The target is a DUF3783 domain-containing protein from Lachnospiraceae, and the starting design is a nanobody that the model cannot place on it with confidence. All structures and binding effects described here come from computation rather than experiment.

Target sequence: MKETVLVFNLTDKAMKLKLEQTLFPYHVRLKKVLLSDYNKTLGTILGLSEEEDSKPEPYAGGELDSPMLIFAGIADNKLNLMLQGLRNAKVTIAHKAILTPTNIGWTPLACFEELNREHEALHQNK

Starting nanobody: QVQLQESGGGLVQAGGSLRLSCAASGRDFRIIEMGWFRQAPGTEREFVAAIRWSSGRTYYADSVKGRFTISIDKAKNTVYLQMNSLKPEDTAVYYCAAIVIDDDYRINTYWGQGTQVTVSS

The two are predicted to dock like this:
């Protein structure tokens, strides 16, 4: 598949510019995911599965509580360099994940909520 | 940095059982997900099972559903794979993997050295 970073709920223009500039040398697709598409799975948003839910109505729920990035189809060594670049550029987005066999079938909200639960559990398990 | 150590592999007769363990050690890391992959000679490494650390949610490849069970002991930073009803086609090197967050907010995957599982007919 094409190397892609899905970008959710990144409205701060300064942070968006830093993200784009930092990731530009890695030749990955940056795909801003529209709120209306949150009724789709990550796999469908990425074009990896048939769009079987040509639903007549877009997503009507709320936005995520903060920005999220999903890194799809990117080799581990390149991903590490991209993440290091983002840290060095002070792109402070707490919700980052890679696409996995399991989350490819999740909606953005389900993925975000799982990342939230993991973050909260890590704070309590320290 | 994180180190993963697998154990529990071996030779077993078809229909038998084995329990694999993988302990994560190191400093300044937070486990997001641990899982098991396997690789037979002449094939690509394939996903077997994974477990999300905080929720305990599990995921299985179709080929092992109902026979294998993944579990964790959070206090020991250890993931287990209980393998029942083993078949010769389960013969492979089994690798532990962990996706973690470090202090720099990096997402990293760590791999163990692998443990051989051989199922004889």
């Amino acid at each position: 598949m094409k190397e892609t970073v899905l970008v959710f709920n990144l409205t701060d223009k300064a942070m968006k510019l830093k993200l784009e500039q930092t990731l530009f040398p890695y030749h990955v697709r940056l795909k801003k995911v529209l709120l209306s598409d949150y009724n789709k799975t990550l796999g469908t948003i990425l074009g990896l599965s048939e769009e079987e839910d040509s639903k007549p109505e877009p997503y009507a729920g709320g936005e995520l509580d903060s920005p999220m990035l999903i890194f799809a189809g990117i080799a581990d060594n390149k991903l590490n360099l991209m993440l290091q670049g983002l840290r060095n550029a002070k792109v402070t987005i707490a919700h980052k994940a890679i696409l996995t066999p399991t989350n490819i079938g999740w909606t953005p909200l389900a993925c975000f909520e799982e990342l939230n639960r993991e973050h909260e559990a890590l704070h309590q398990n320290k | 940095q994180v180190q993963l150590q697998e154990s529990g592999g071996g030779l077993v007769q078809a229909g038998g059982s084995l329990r694999l363990s993988c302990a994560a050690s190191g400093r300044d890391f937070r486990i997001i997900e641990m899982g098991w992959f396997r690789q037979a000679p002449g094939t690509e490494r394939e996903f077997v099972a994974a477990i999300r650390w905080s929720s305990g949610r599990t995921y299985y490849a179709d080929s092992v559903k109902g026979r294998f069970t993944i579990s964790i002991d959070k206090a020991k930073n250890t993931v287990y794979l209980q393998m029942n009803s083993l078949k010769p086609e389960d013969t492979a090197v089994y690798y532990c993997a962990a996706i973690v967050i470090d202090d720099d907010y990096r997402i990293n995957t760590y791999w163990g050295q692998g443990t051989q599982v051989t199922v004889s007919s």

Residues are numbered sequentially along each chain, not by an antibody scheme. Mutations are always in the binder.

## Design 1: R52Y

What happens when R52Y puts an aromatic ring in CDR2?

Prediction: The modelled interaction gets weaker. Neither version has a reliable pose, so contacts cannot explain why. The starting design stays the current lead.

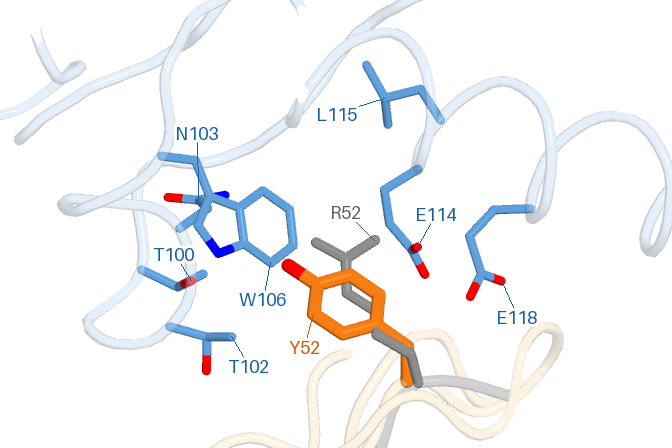
R52Y near target W106, E114 and E118, with the old side chain gray, the new one orange and target residues blue. The close-ups each come from a single predicted structure, whose polar contacts are dashed; some don't hold up in repeat predictions, and the text doesn't count them.

## Design 2: V100T/N108Y

How does CDR3 respond to V100T/N108Y, which adds two hydroxyl groups and a ring?

Prediction: The modelled interface improves greatly, and this becomes the current lead. A confident pose emerges, yet binder T100 makes no consistent target contact and binder Y108 only grazes target N80. The pair may help shape the loop, but neither mutation can be credited alone.

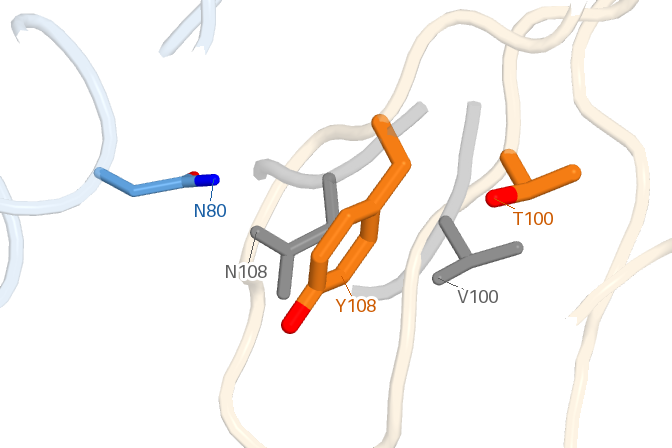
V100T/N108Y beside target N80.

## Design 3: Y59W

Does a larger ring in CDR2, Y59W, make a difference?

Prediction: The design is much less likely to bind, by the model. Tryptophan rests against target T102 and W106 as tyrosine does, but binder D104 loses a backbone hydrogen bond to target R87. The extra bulk may disturb the fit farther away.

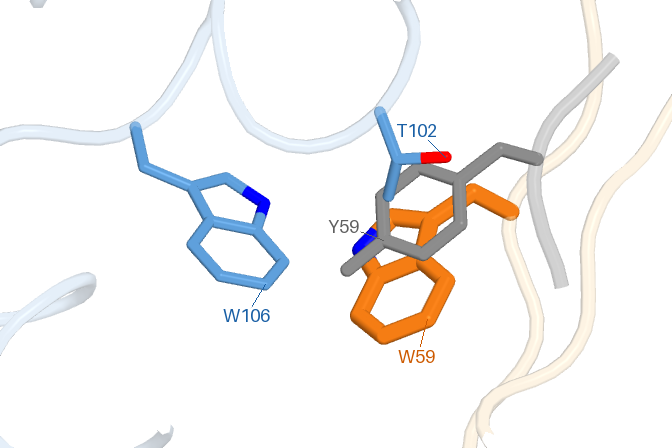
Y59W with target T102 and W106.

## Design 4: I101A

What follows from trimming a CDR3 side chain with I101A?

Prediction: The modelled interface deteriorates sharply. Both residues merely brush target L122, but the pose moves. Binder Y105 gains packing on target L83, R87 and K96, while binder R30, F37 and Y59 lose it on target L122, P101 and W106, respectively. Isoleucine may support the loop's shape.

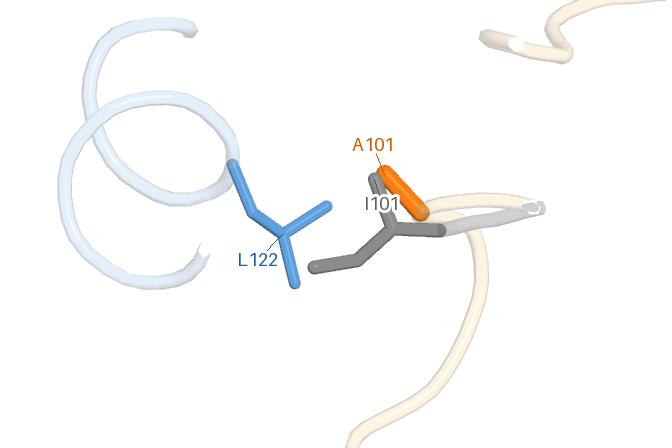
I101A near target L122, with the old binder overlaid on the new pose.

## Design 5: I32L/E33K

What does I32L/E33K, an isomer swap and a charge reversal, do in CDR1?

Prediction: The modelled interaction gets much weaker, with no dependable pose left. In the current lead, binder I32 grazes target E118, and binder E33 packs against and hydrogen-bonds to target T102. Lysine cannot accept a hydrogen bond as glutamate can, though either mutation could be responsible.

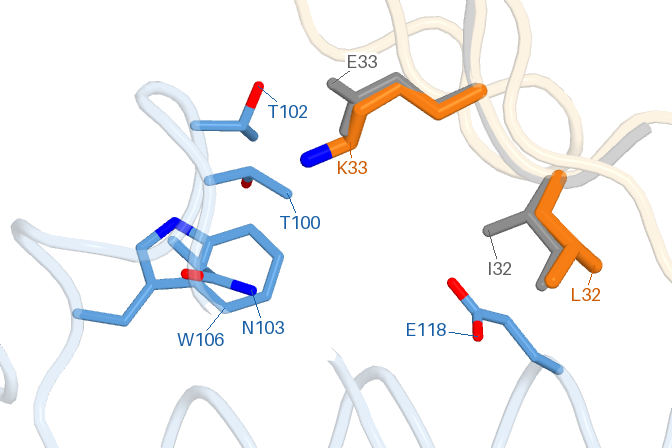
I32L/E33K overlaid on the earlier pose, near target T102, W106 and E118.

## Design 6: E33R/Y59Q

How does E33R/Y59Q, spanning CDR1 and CDR2, fare?

Prediction: Binding is far less likely, by the model, and the pose becomes uncertain. The pair replaces both the glutamate bonded to target T102 and the ring lying on target T102 and W106. That patch seems sensitive, but the two effects cannot be separated.

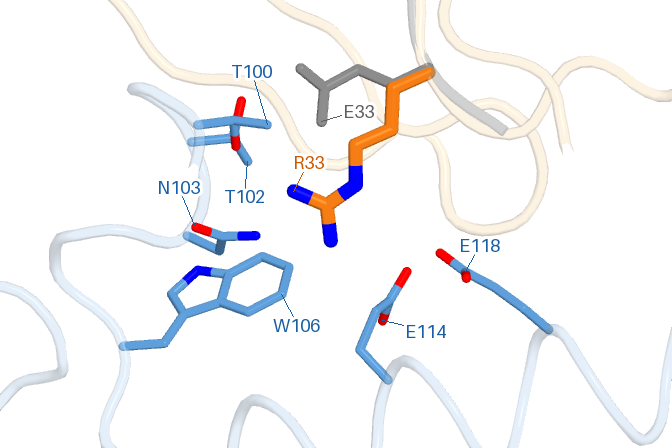
E33R overlaid on the earlier pose, near target T102, W106 and E114.

## Design 7: R52Q

What if R52Q makes this CDR2 position neutral?

Prediction: The modelled interaction weakens greatly. Arginine forms salt bridges with target E114 and E118 and packs against target W106 and E114. Glutamine keeps only the E114 packing, and binder E33 no longer packs against target T102. Both reach and positive charge appear to matter beside these acidic helix residues.

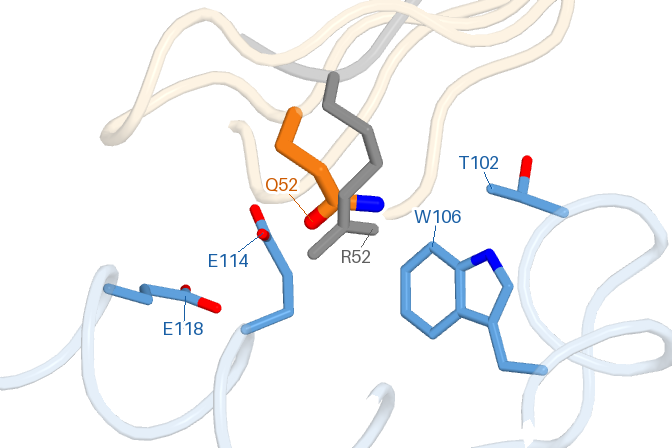
R52Q with target T102, W106, E114 and E118.

## Design 8: I107H

How does a polar ring in CDR3, I107H, compare?

Prediction: The modelled interface improves, giving a new current lead. Histidine keeps isoleucine's contact with target I98 as the pose shifts. Binder D103 now meets target L122, and binder Y105 packs against target L79 and hydrogen-bonds to target N80. Binder R30, F37 and R52 each give up a packing contact. The benefit may lie in this rearrangement.

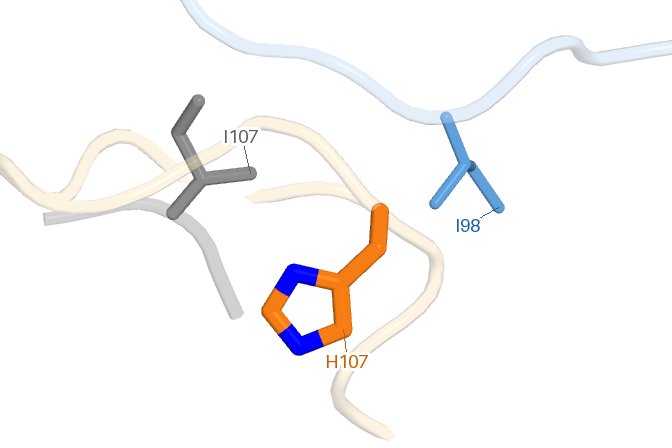
I107H beside target I98, with the old binder overlaid on the new pose.

## Design 9: H107K

And what about a flexible, charged side chain there, H107K?

Prediction: This design is less likely to bind, by the model. Lysine still touches target I98 and adds a hydrogen bond to target N80, but the contacts that binder D103 and Y105 just gained disappear. One new bond apparently does not repay those losses.

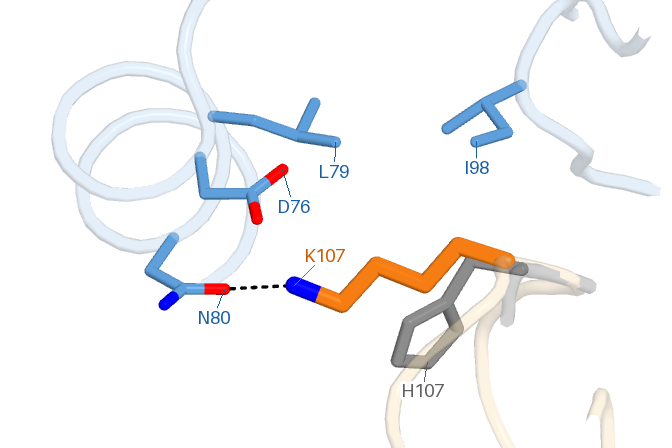
H107K with target D76, L79, N80 and I98.

## Design 10: R106N

What comes of R106N, a shorter, neutral residue in CDR3?

Prediction: The modelled interaction gets stronger, and this design becomes the current lead. Arginine pairs its backbone with target K96 and I98, packs against target A97, L115 and E118, and forms a salt bridge with E118. Asparagine instead lies against target L83 and hydrogen-bonds to target K96.

The pose shifts, undoing the gains of binder D103 and Y105 from Design 8 but restoring binder R30 on target L122, binder F37 on target P101 and binder R52 on target E114. The overall fit seems to outweigh one residue's many contacts.

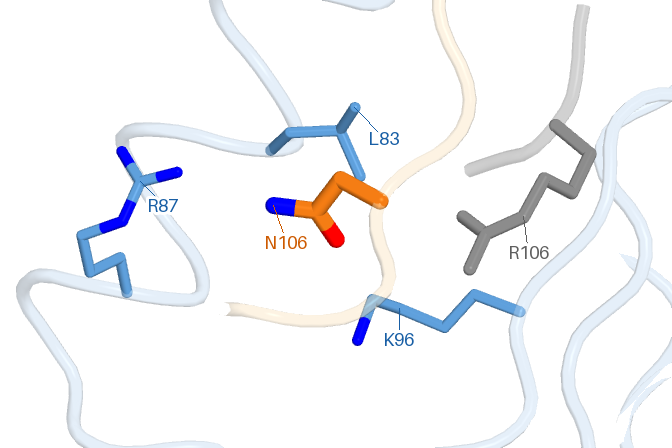
R106N near target L83, R87 and K96, with the old binder overlaid on the new pose.

## Design 11: I101N/Y105K

What happens when I101N/Y105K makes CDR3 more polar?

Prediction: The modelled interface deteriorates severely. Binder Y105 now packs against target A94, H119 and L122 and hydrogen-bonds to target H123, whereas lysine only skims target K96. Binder position 101 stays peripheral, keeping just a light touch on target L122. The pose moves, breaking polar links to target R87 and K96. Losing the ring is a plausible cause, but I101N may contribute.

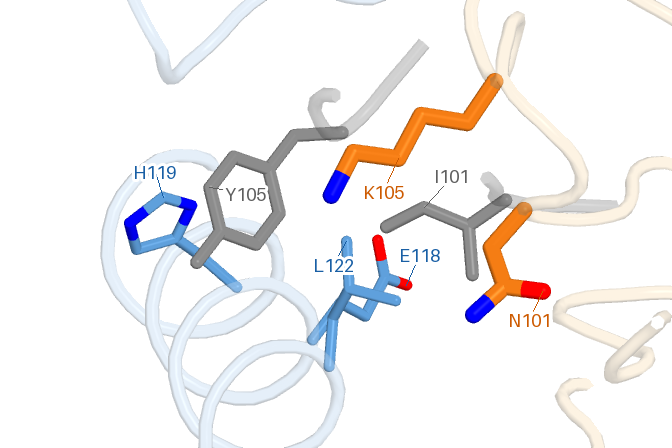
I101N/Y105K near target E118, H119 and L122, with the old binder overlaid on the new pose.

## Design 12: H107I

With binder N106 in place, what does the reversion H107I do?

Prediction: The modelled interaction becomes much weaker. In this pose, histidine packs against target strand residues A97 and I98 and hydrogen-bonds to target E118. Isoleucine keeps the packing and extends it to target K96, but its side chain cannot hydrogen-bond, which probably accounts for some of the loss.

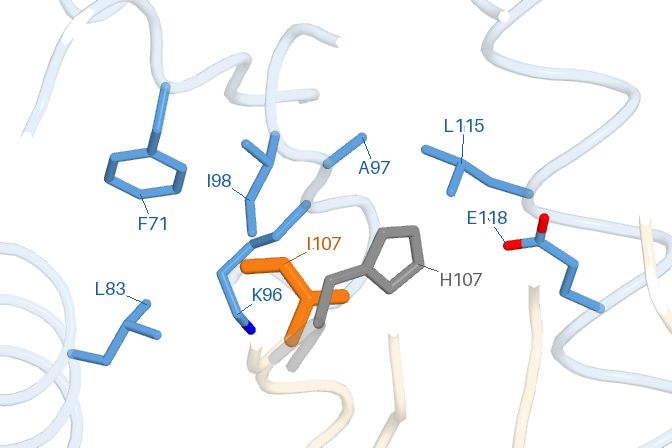
H107I with target K96, A97, I98 and E118.

## Design 13: I99Y

What is the effect of a bulky ring earlier in CDR3, I99Y?

Prediction: By the model, binding becomes far less likely. Isoleucine hardly reaches target T100, while tyrosine packs against it and target I98. The pose shifts, and despite new contacts elsewhere, binder F37 leaves target P101, binder Y105 leaves target A94, and binder D102 loses its salt bridge to target R87. The ring may push the binder out of its favored position.

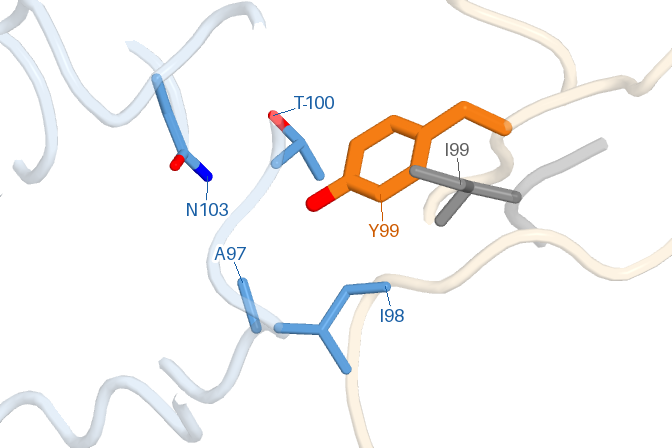
I99Y with target A97, I98 and T100.

## Design 14: R52Y/Y105W

How do two aromatic substitutions, R52Y/Y105W, play out across CDR2 and CDR3?

Prediction: The modelled interface deteriorates. Binder Y52 keeps arginine's packing and hydrogen-bonds to target T102, but the salt bridges to target E114 and E118 are gone. Binder W105 keeps tyrosine's packing without the bond to target H123. Binder E33 also stops packing against target T102. Packing seems unable to replace these polar links, though each mutation's share is unknown.

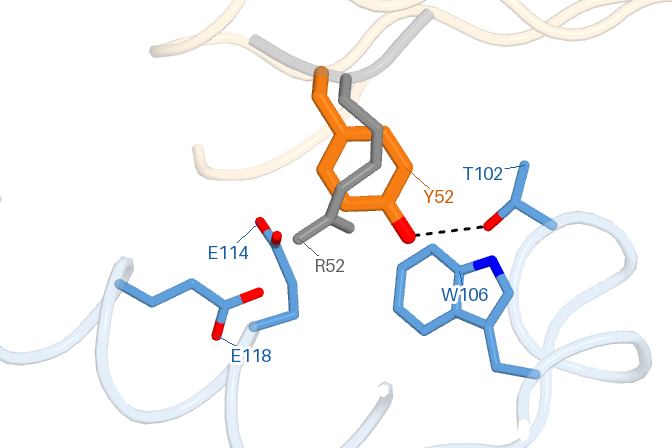
R52Y with target T102, W106, E114 and E118.

## Design 15: Y105D/N106Q

What does Y105D/N106Q do to these CDR3 neighbors?

Prediction: The modelled interaction gets far weaker, and no confident placement remains. Aspartate removes the ring that lies on target A94, H119 and L122, while glutamine lengthens the residue that meets target L83 and K96. Either could upset the fit.

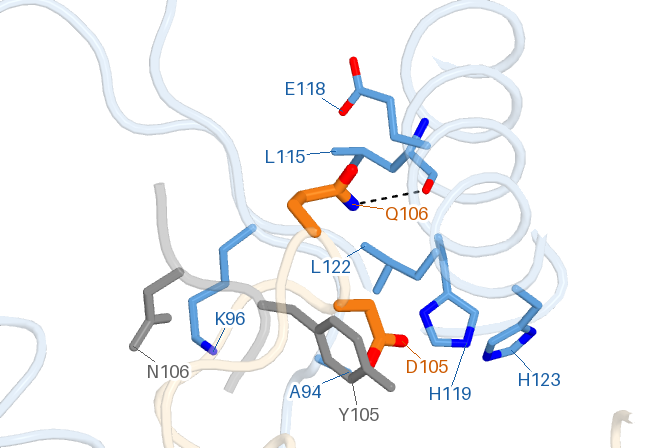
Y105D/N106Q overlaid on the earlier pose, near target A94, K96, H119, L122 and H123.

## What the target wants

The best design overall is Design 10, carrying V100T/R106N/I107H/N108Y. It has a confident modelled interface and is predicted to be far more likely to bind than the start.

Final nanobody: QVQLQESGGGLVQAGGSLRLSCAASGRDFRIIEMGWFRQAPGTEREFVAAIRWSSGRTYYADSVKGRFTISIDKAKNTVYLQMNSLKPEDTAVYYCAAITIDDDYNHYTYWGQGTQVTVSS

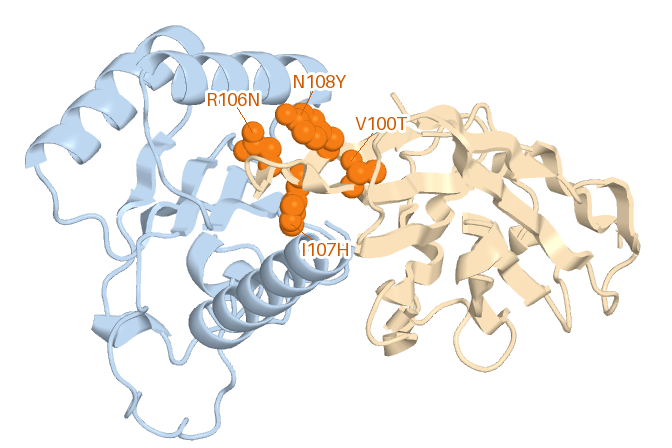
The final complex, with the target pale blue, the binder pale orange and side chains that differ from the start as orange spheres.

Around the target's P101–T102 loop, the predictions favor binder framework rings F37 and F47 on P101, binder E33 hydrogen-bonded to T102, and binder Y59 between target T102 and W106. They favor a long, positive side chain at binder 52, where arginine bridges target E114 and E118.

In the binder's CDR3, they favor acidic D102 and D104 facing target R87, and D103 facing target K126. Binder 105 suits tyrosine, which both packs against the target's H119–H123 helix and hydrogen-bonds to it. Binder 106 suits a small amide near target L83 and K96, and binder 107 a polar ring that covers target I98 while bonding to target E118. Binder Y108 rests on target N80 and L83, with its benefit seen only alongside V100T.

The predictions argue against larger side chains at binder 59 or 99, trimming binder I101, neutralizing binder R52, and lysine or isoleucine at binder 107. Paired mutations that make binder 33 positive or remove the ring at binder 105 also fare poorly. Above all, they disfavor gaining a local contact at the cost of the wider fit.